User: The target is trafficking protein particle complex subunit 2, from leotiomyceta.

Target sequence: MSYYFVIISPTDTPLFELTFGTSKAGGDGIARFRNGETSRYMNQFIVHAALDVVEEVQWLTPNMWLKVIDSYAPTSSHVSCFIAGSNHRFMLLHQPTPMPTSSAGSRASTISSNSIPHNPTSPQTEDAIRQFMTEVFELWVKASMNPFYRLNSQVVSPVFRQRVTAAGRKWL

Starting minibinder sequence: GLSASEVIEKMREIFEILRDNPDLSEEEKEALYDELFGLEEYAIENPGFSDDEKRRINDVLEENGYPPIPLN

In silico complex, binder last:
Amino acid sequence: MSYYFVIISPTDTPLFELTFGTSKAGGDGIARFRNGETSRYMNQFIVHAALDVVEEVQWLTPNMWLKVIDSYAPTSSHVSCFIAGSNHRFMLLHQPTPMPTSSAGSRASTISSNSIPHNPTSPQTEDAIRQFMTEVFELWVKASMNPFYRLNSQVVSPVFRQRVTAAGRKWL
Amino acid sequence: GLSASEVIEKMREIFEILRDNPDLSEEEKEALYDELFGLEEYAIENPGFSDDEKRRINDVLEENGYPPIPLN
């Protein structure tokens, strides 16, 4: 699976962005997106368009965990959201990792016939993403309370990035 | 406030503890990572740190497998 994670401030400013891949649901664990060279721009667009859906649905529940709130069919992308009481939005775009068919000609036919479809809304997938979001939310709370961090500034800390990456590899 | 050398010394102490004590509890490791985050944010936000001082801090981070903090 390939992931694009972003923390968005209450004023819609991105505070933290991370791209990563995992192999837990299959694949080699390397992040690749269907858009290739334009994937960062497209992923940003998909996530920011999903914020309009978050604004509509967040008032329908007291829960911080909103699950999958939007999708983008052309890239098989789904957007999951966790929203804090401070209105910080934790957005995860998740997409099946495309496997290169040209580099694995005979294997490509075998992989295609034996591939297990990913279900982004299965209870197992939803629970894994929820646990990731919960762990990152706890990391964010600690970071936001640090006296040297200026609230709502960009999070550029290497340790924070490594800890979020590790949480992704642990749960996803 | 802390000098660049004091930041470096504190970072090295944290990395040494983590490296030499693999049996630390998760709570103990989290406390060390939280302190390391604070040292990073102090260096990022301190206008008195030159690019050379930030490069010295980045040498410590890179020796321990972390990406660098941004320069000024």

Expert: All structures and binding outcomes here are computed predictions, with no experiment behind them.

User: I'm thinking about E41->D for the binder. E41, in helix 2, rests against the target's F148 and Y149. Worth it?

Expert: Probably not; binding is predicted to fall sharply. The mutant cannot be placed on the target with confidence. Aspartate keeps the charge but is one methylene shorter, so it may offer the aromatic rings less surface while holding its carboxylate at an awkward distance.

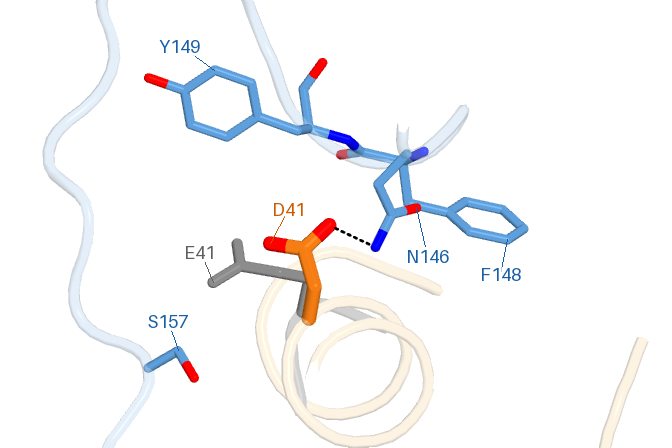
E41->D near the target's N146, F148, Y149 and S157, with the old side chain in gray, the new one in orange and target residues in blue. Only one of the repeated predictions is pictured each time, with dashes for its possible hydrogen bonds; only those that persist from model to model count as bonds in the text.

User: True or false: relative to the parent, meaning the best design so far, E41->F would favor binding. It replaces the same glutamate beside the target's F148 and Y149.

Expert: False; it is predicted to disfavor binding strongly, and no reliable bound arrangement emerges. Aromatic rings often pair well, but phenylalanine is broad and stiff, and may not fit where a slender, flexible side chain does.

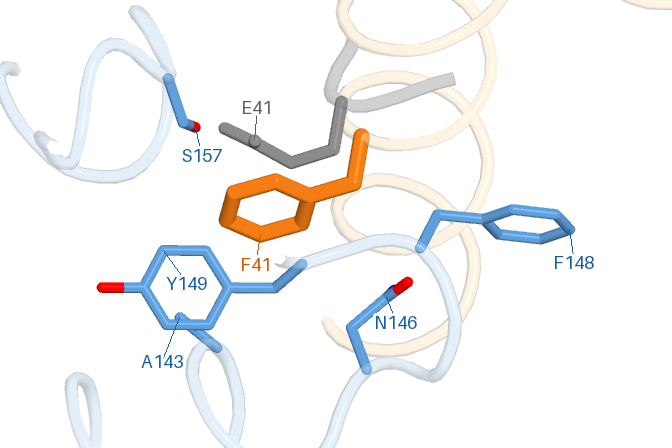
E41->F with the target's A143, N146, F148, Y149 and S157.

User: The binder's P67 lies in a loop, against the target's P158. Does P67->W weaken or strengthen the association?

Expert: It weakens it greatly in the prediction, leaving the binder's position uncertain. A plausible reason is that tryptophan's large double ring is too much to accommodate where this loop meets the target.

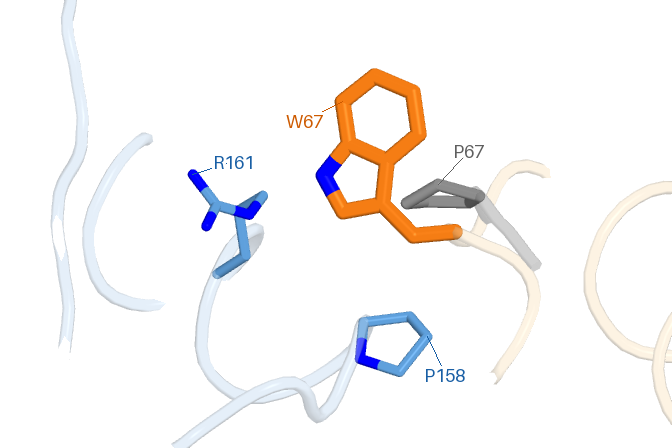
P67->W, laid onto the parent's pose, with the target's P158 and R161.

User: Next door, the binder's Y66 touches the target's P158, V159 and Q162. Should I expect Y66->V to boost binding?

Expert: No, expect a steep decline, with no trustworthy model of the complex. Valine is hydrophobic but short, and probably cannot cover the stretch of target surface that the tyrosine ring spans.

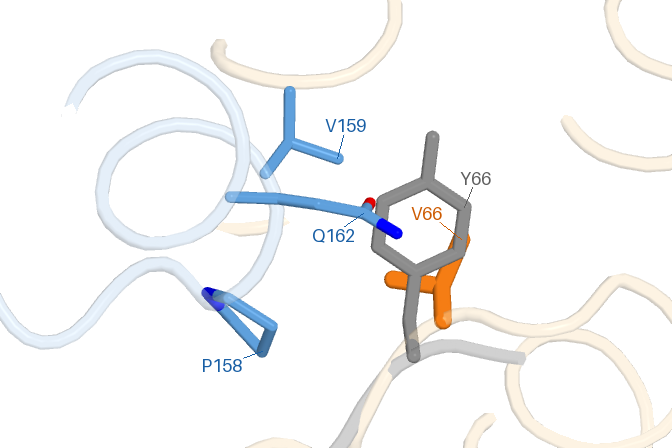
Y66->V with the target's P158, V159 and Q162.

User: What about Y33->S? This binder tyrosine, in helix 2, leans on the target's V159 and R163. Is that worthwhile?

Expert: Probably not; a large loss of binding is predicted, and the way the mutant docks is unclear. Serine keeps a hydroxyl but gives up the ring, which likely matters for covering V159 and lying along the arginine side chain.

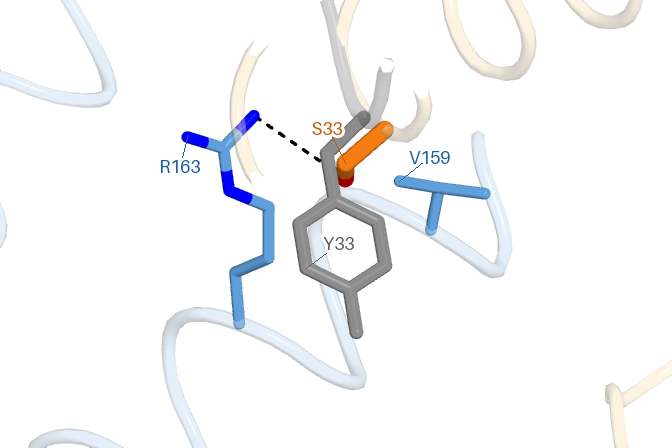
Y33->S with the target's V159 and R163.

User: The binder's E30, also in helix 2, forms a salt bridge with the target's K142. True or false: E30->D would favor binding over the parent.

Expert: True, binding is predicted to improve. D30 pairs with the target's R163 instead, while the binder's D34, already paired with R163, gains a salt bridge to K142. The shorter acid seems to let the two carboxylates share these positive charges more favorably. This mutant becomes the parent.

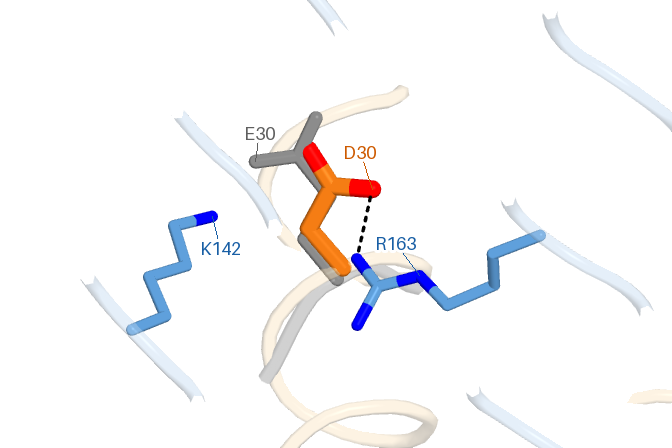
E30->D with the target's K142 and R163.

User: Back to the binder's E41, the neighbor of the target's F148 and Y149. Does E41->Q strengthen or weaken the association?

Expert: It strengthens it, according to the prediction. Q41 touches the same rings, so the contacts alone don't explain the gain. Glutamine keeps glutamate's length and shape without the charge, which may make it cheaper to bury against aromatic surface. The edit is carried forward along with D30.

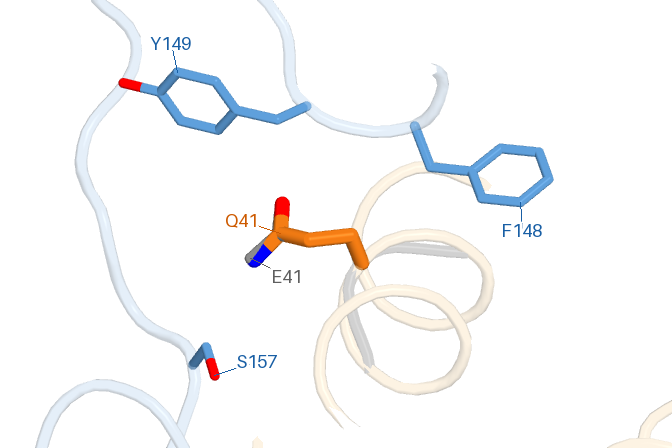
E41->Q with the target's F148, Y149 and S157.

User: The parent now has Q41 against the target's F148 and Y149. Should I expect Q41->R to boost binding?

Expert: No, expect a large drop; the modelled binder has no dependable placement. Arginine is longer and brings a positive charge near the target's R150. Taken together, the edits here suggest a site that wants glutamine's dimensions, preferably uncharged.

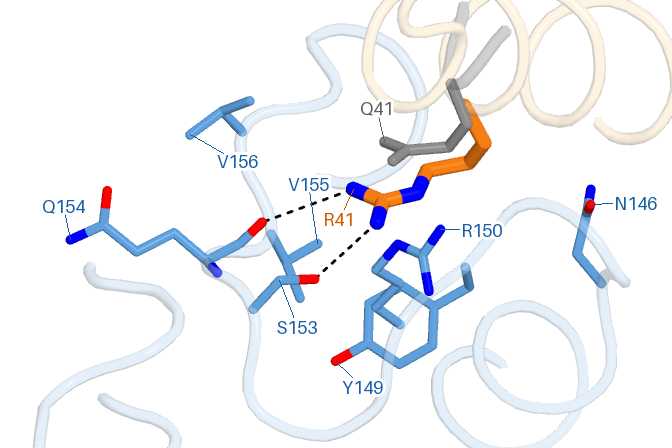
Q41->R with the target's N146, Y149, R150, S153, Q154, V155 and V156.

User: I'm considering G38->M in the binder's helix 2, where the glycine only grazes the target's N146 and F148. Worth it?

Expert: Probably not; predicted binding is much poorer. M38 does make contact with F148, but an added contact need not be a gain. The helix may have to approach the target closely here, which glycine allows and a long side chain could hinder.

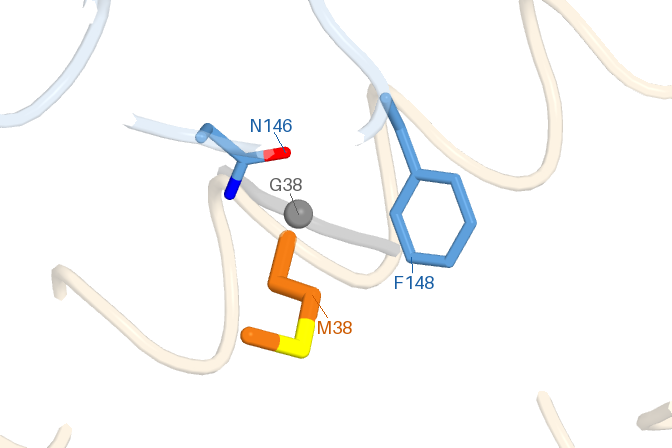
G38->M with the target's N146 and F148.

User: The binder's F37 nestles among the target's A143, N146, Y149, S157 and F160. True or false: relative to the parent, F37->Y would favor binding.

Expert: False; the prediction is much weaker binding. Y37 forms a hydrogen bond to the backbone of A143 and keeps most of the same neighbors, but loses Y149. The pocket appears to fit phenylalanine snugly, so the extra hydroxyl may displace the ring or cost more to bury than its hydrogen bond repays.

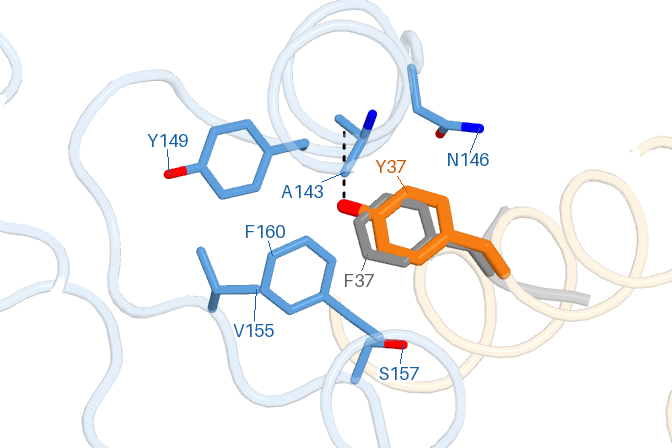
F37->Y with the target's A143, N146, Y149, V155, S157 and F160.

User: In the parent, D34 lies against the target's K142 and forms salt bridges with both K142 and R163. Does D34->K weaken or strengthen the association?

Expert: It is predicted to weaken it severely. K34 still touches K142 and makes a backbone hydrogen bond to the target's N146, but its salt bridges are gone.

The wider interface shifts too. The binder's L2 meets F148, F37 meets V155, and Q41 hydrogen-bonds to the backbone of Q154. Meanwhile the binder's Y33 leaves V159, Q41 leaves F148, and E45 loses its salt bridge to R150. Repulsion between the new lysine and the target's basic residues is the likely cause.

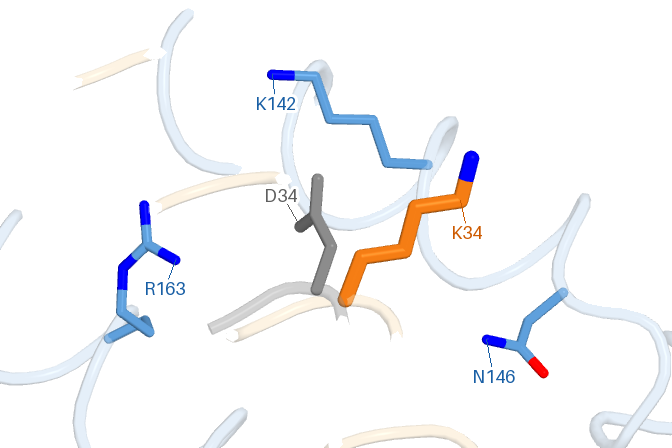
D34->K with the target's K142, N146 and R163.

User: The binder's I44, further along helix 2, sits against the target's V156. Should I expect a boost from I44->L?

Expert: No, expect a pronounced decline. L44 still touches V156 in the model, so the contacts offer no clear explanation. Leucine branches farther from the backbone than isoleucine, and that difference in shape may spoil the fit despite the same size and hydrophobicity.

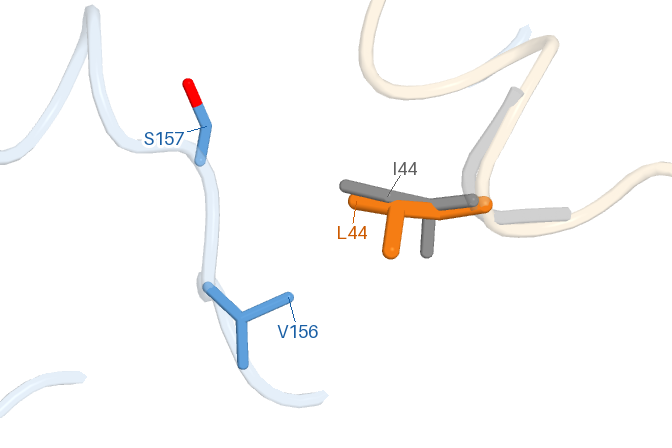
I44->L with the target's V156 and S157.

User: How about E45->Y? The binder's E45 lies along the target's R150 and forms a salt bridge with it. Worth making?

Expert: Probably not; binding is predicted to fall a long way. Y45 gives up R150 and hydrogen-bonds to the backbone of the target's Q154. The binder's Q41 gains a hydrogen bond to the backbone of V156, and D34 gains a backbone hydrogen bond to N146 while losing its salt bridge to K142. The new hydrogen bonds apparently cannot make up for the lost charge pairs.

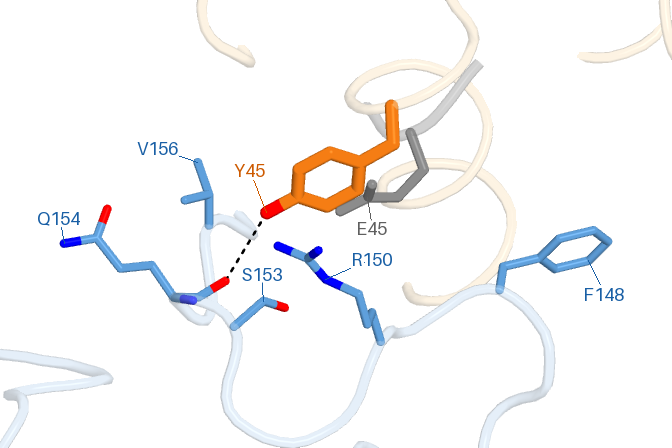
E45->Y with the target's F148, R150, S153, Q154 and V156.

User: True or false: D34->R would favor binding relative to the parent. Again, this is the binder aspartate paired with the target's K142 and R163.

Expert: False; it is predicted to disfavor binding heavily. R34 stays in contact with K142 but forms neither salt bridge. As with lysine, the likely trouble is a positive charge facing a positive patch.

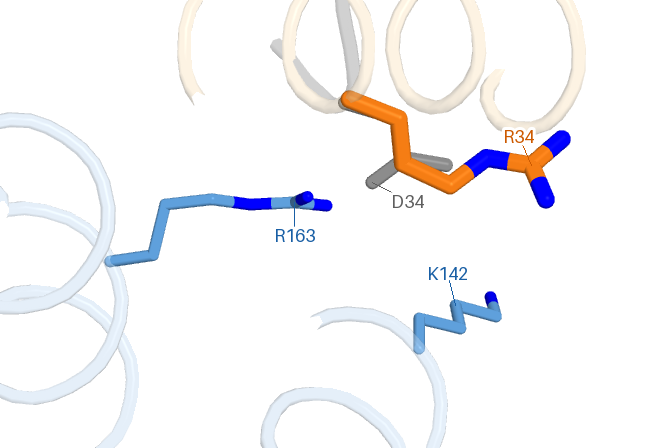
D34->R with the target's K142 and R163.

User: Returning to the binder's loop, where P67 rests on the target's P158: does P67->N strengthen or weaken the association?

Expert: It strengthens it in the prediction. N67 only brushes the target's P158 and R161, while the binder's F37 gains contact with V159. The benefit may be indirect: a small polar residue could let the loop relax and the helix settle, without tryptophan's bulk. This edit joins the parent.

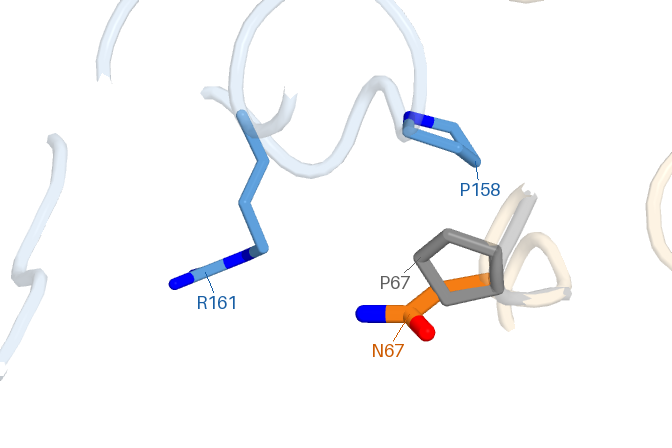
P67->N with the target's P158 and R161.

User: The adjacent binder residue, P68, has only glancing contact with the target's P158. Should I expect P68->V to boost binding?

Expert: No, expect essentially no change. V68 just skims the target's V156 and P158, and the binder's E40 adds close contact with S157. Position 68 seems too peripheral for this edit to matter, so the parent keeps its proline.

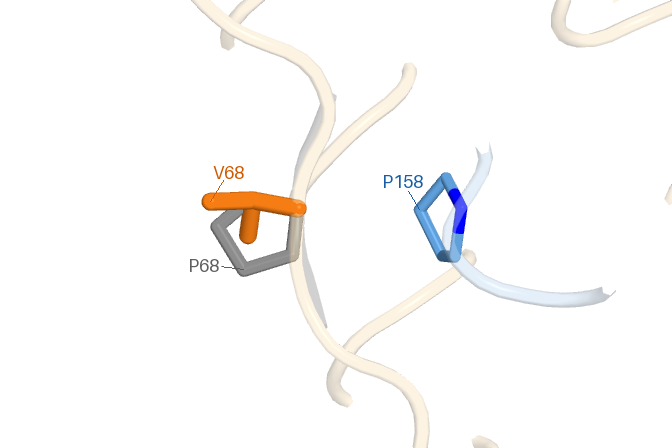
P68->V with the target's P158.

User: Which design comes out best overall?

Expert: The one combining E30->D, E41->Q and P67->N. It is predicted to bind far better than the starting design, with a confidently modelled interface in which D30 and D34 each pair with both K142 and R163 of the target.

Final sequence: GLSASEVIEKMREIFEILRDNPDLSEEEKDALYDELFGLEQYAIENPGFSDDEKRRINDVLEENGYNPIPLN

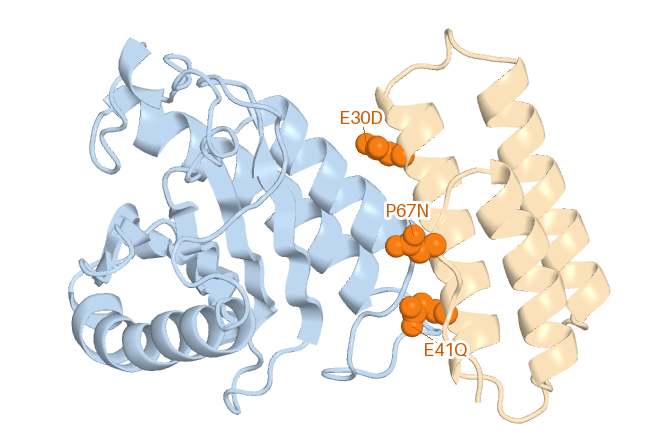
The final complex, with the target in pale blue, the binder in pale orange and the side chains that differ from the start as orange spheres.

User: So what does this target want from a binder?

Expert: The predictions favor a helix with a closely fitted hydrophobic center and acidic residues on either side. At the center, the binder's F37 sits among the target's A143, N146, Y149, S157, V159 and F160. The binder's Y33 and Y66 cover the region around the target's V159, and I44 meets V156. Aspartates at binder positions 30 and 34 face the target's K142 and R163, while E45 faces R150. Neutral glutamine is favored at binder position 41, against the target's F148 and Y149, as are glycine at 38 and asparagine at 67.

The binder's E40 also hydrogen-bonds to the target's S157 and the backbone of V159, and its L36, Y42, I69 and P70 add packing, though no edit tests their importance.

The predictions argue against positive charge at binder position 34, replacing the acid at 45 with tyrosine, shrinking the tyrosines at 33 and 66, and adding bulk at 38, 41 or 67. Even conservative edits deserve caution at the closely fitted positions, since F37->Y, E41->D and I44->L each bring a large predicted loss.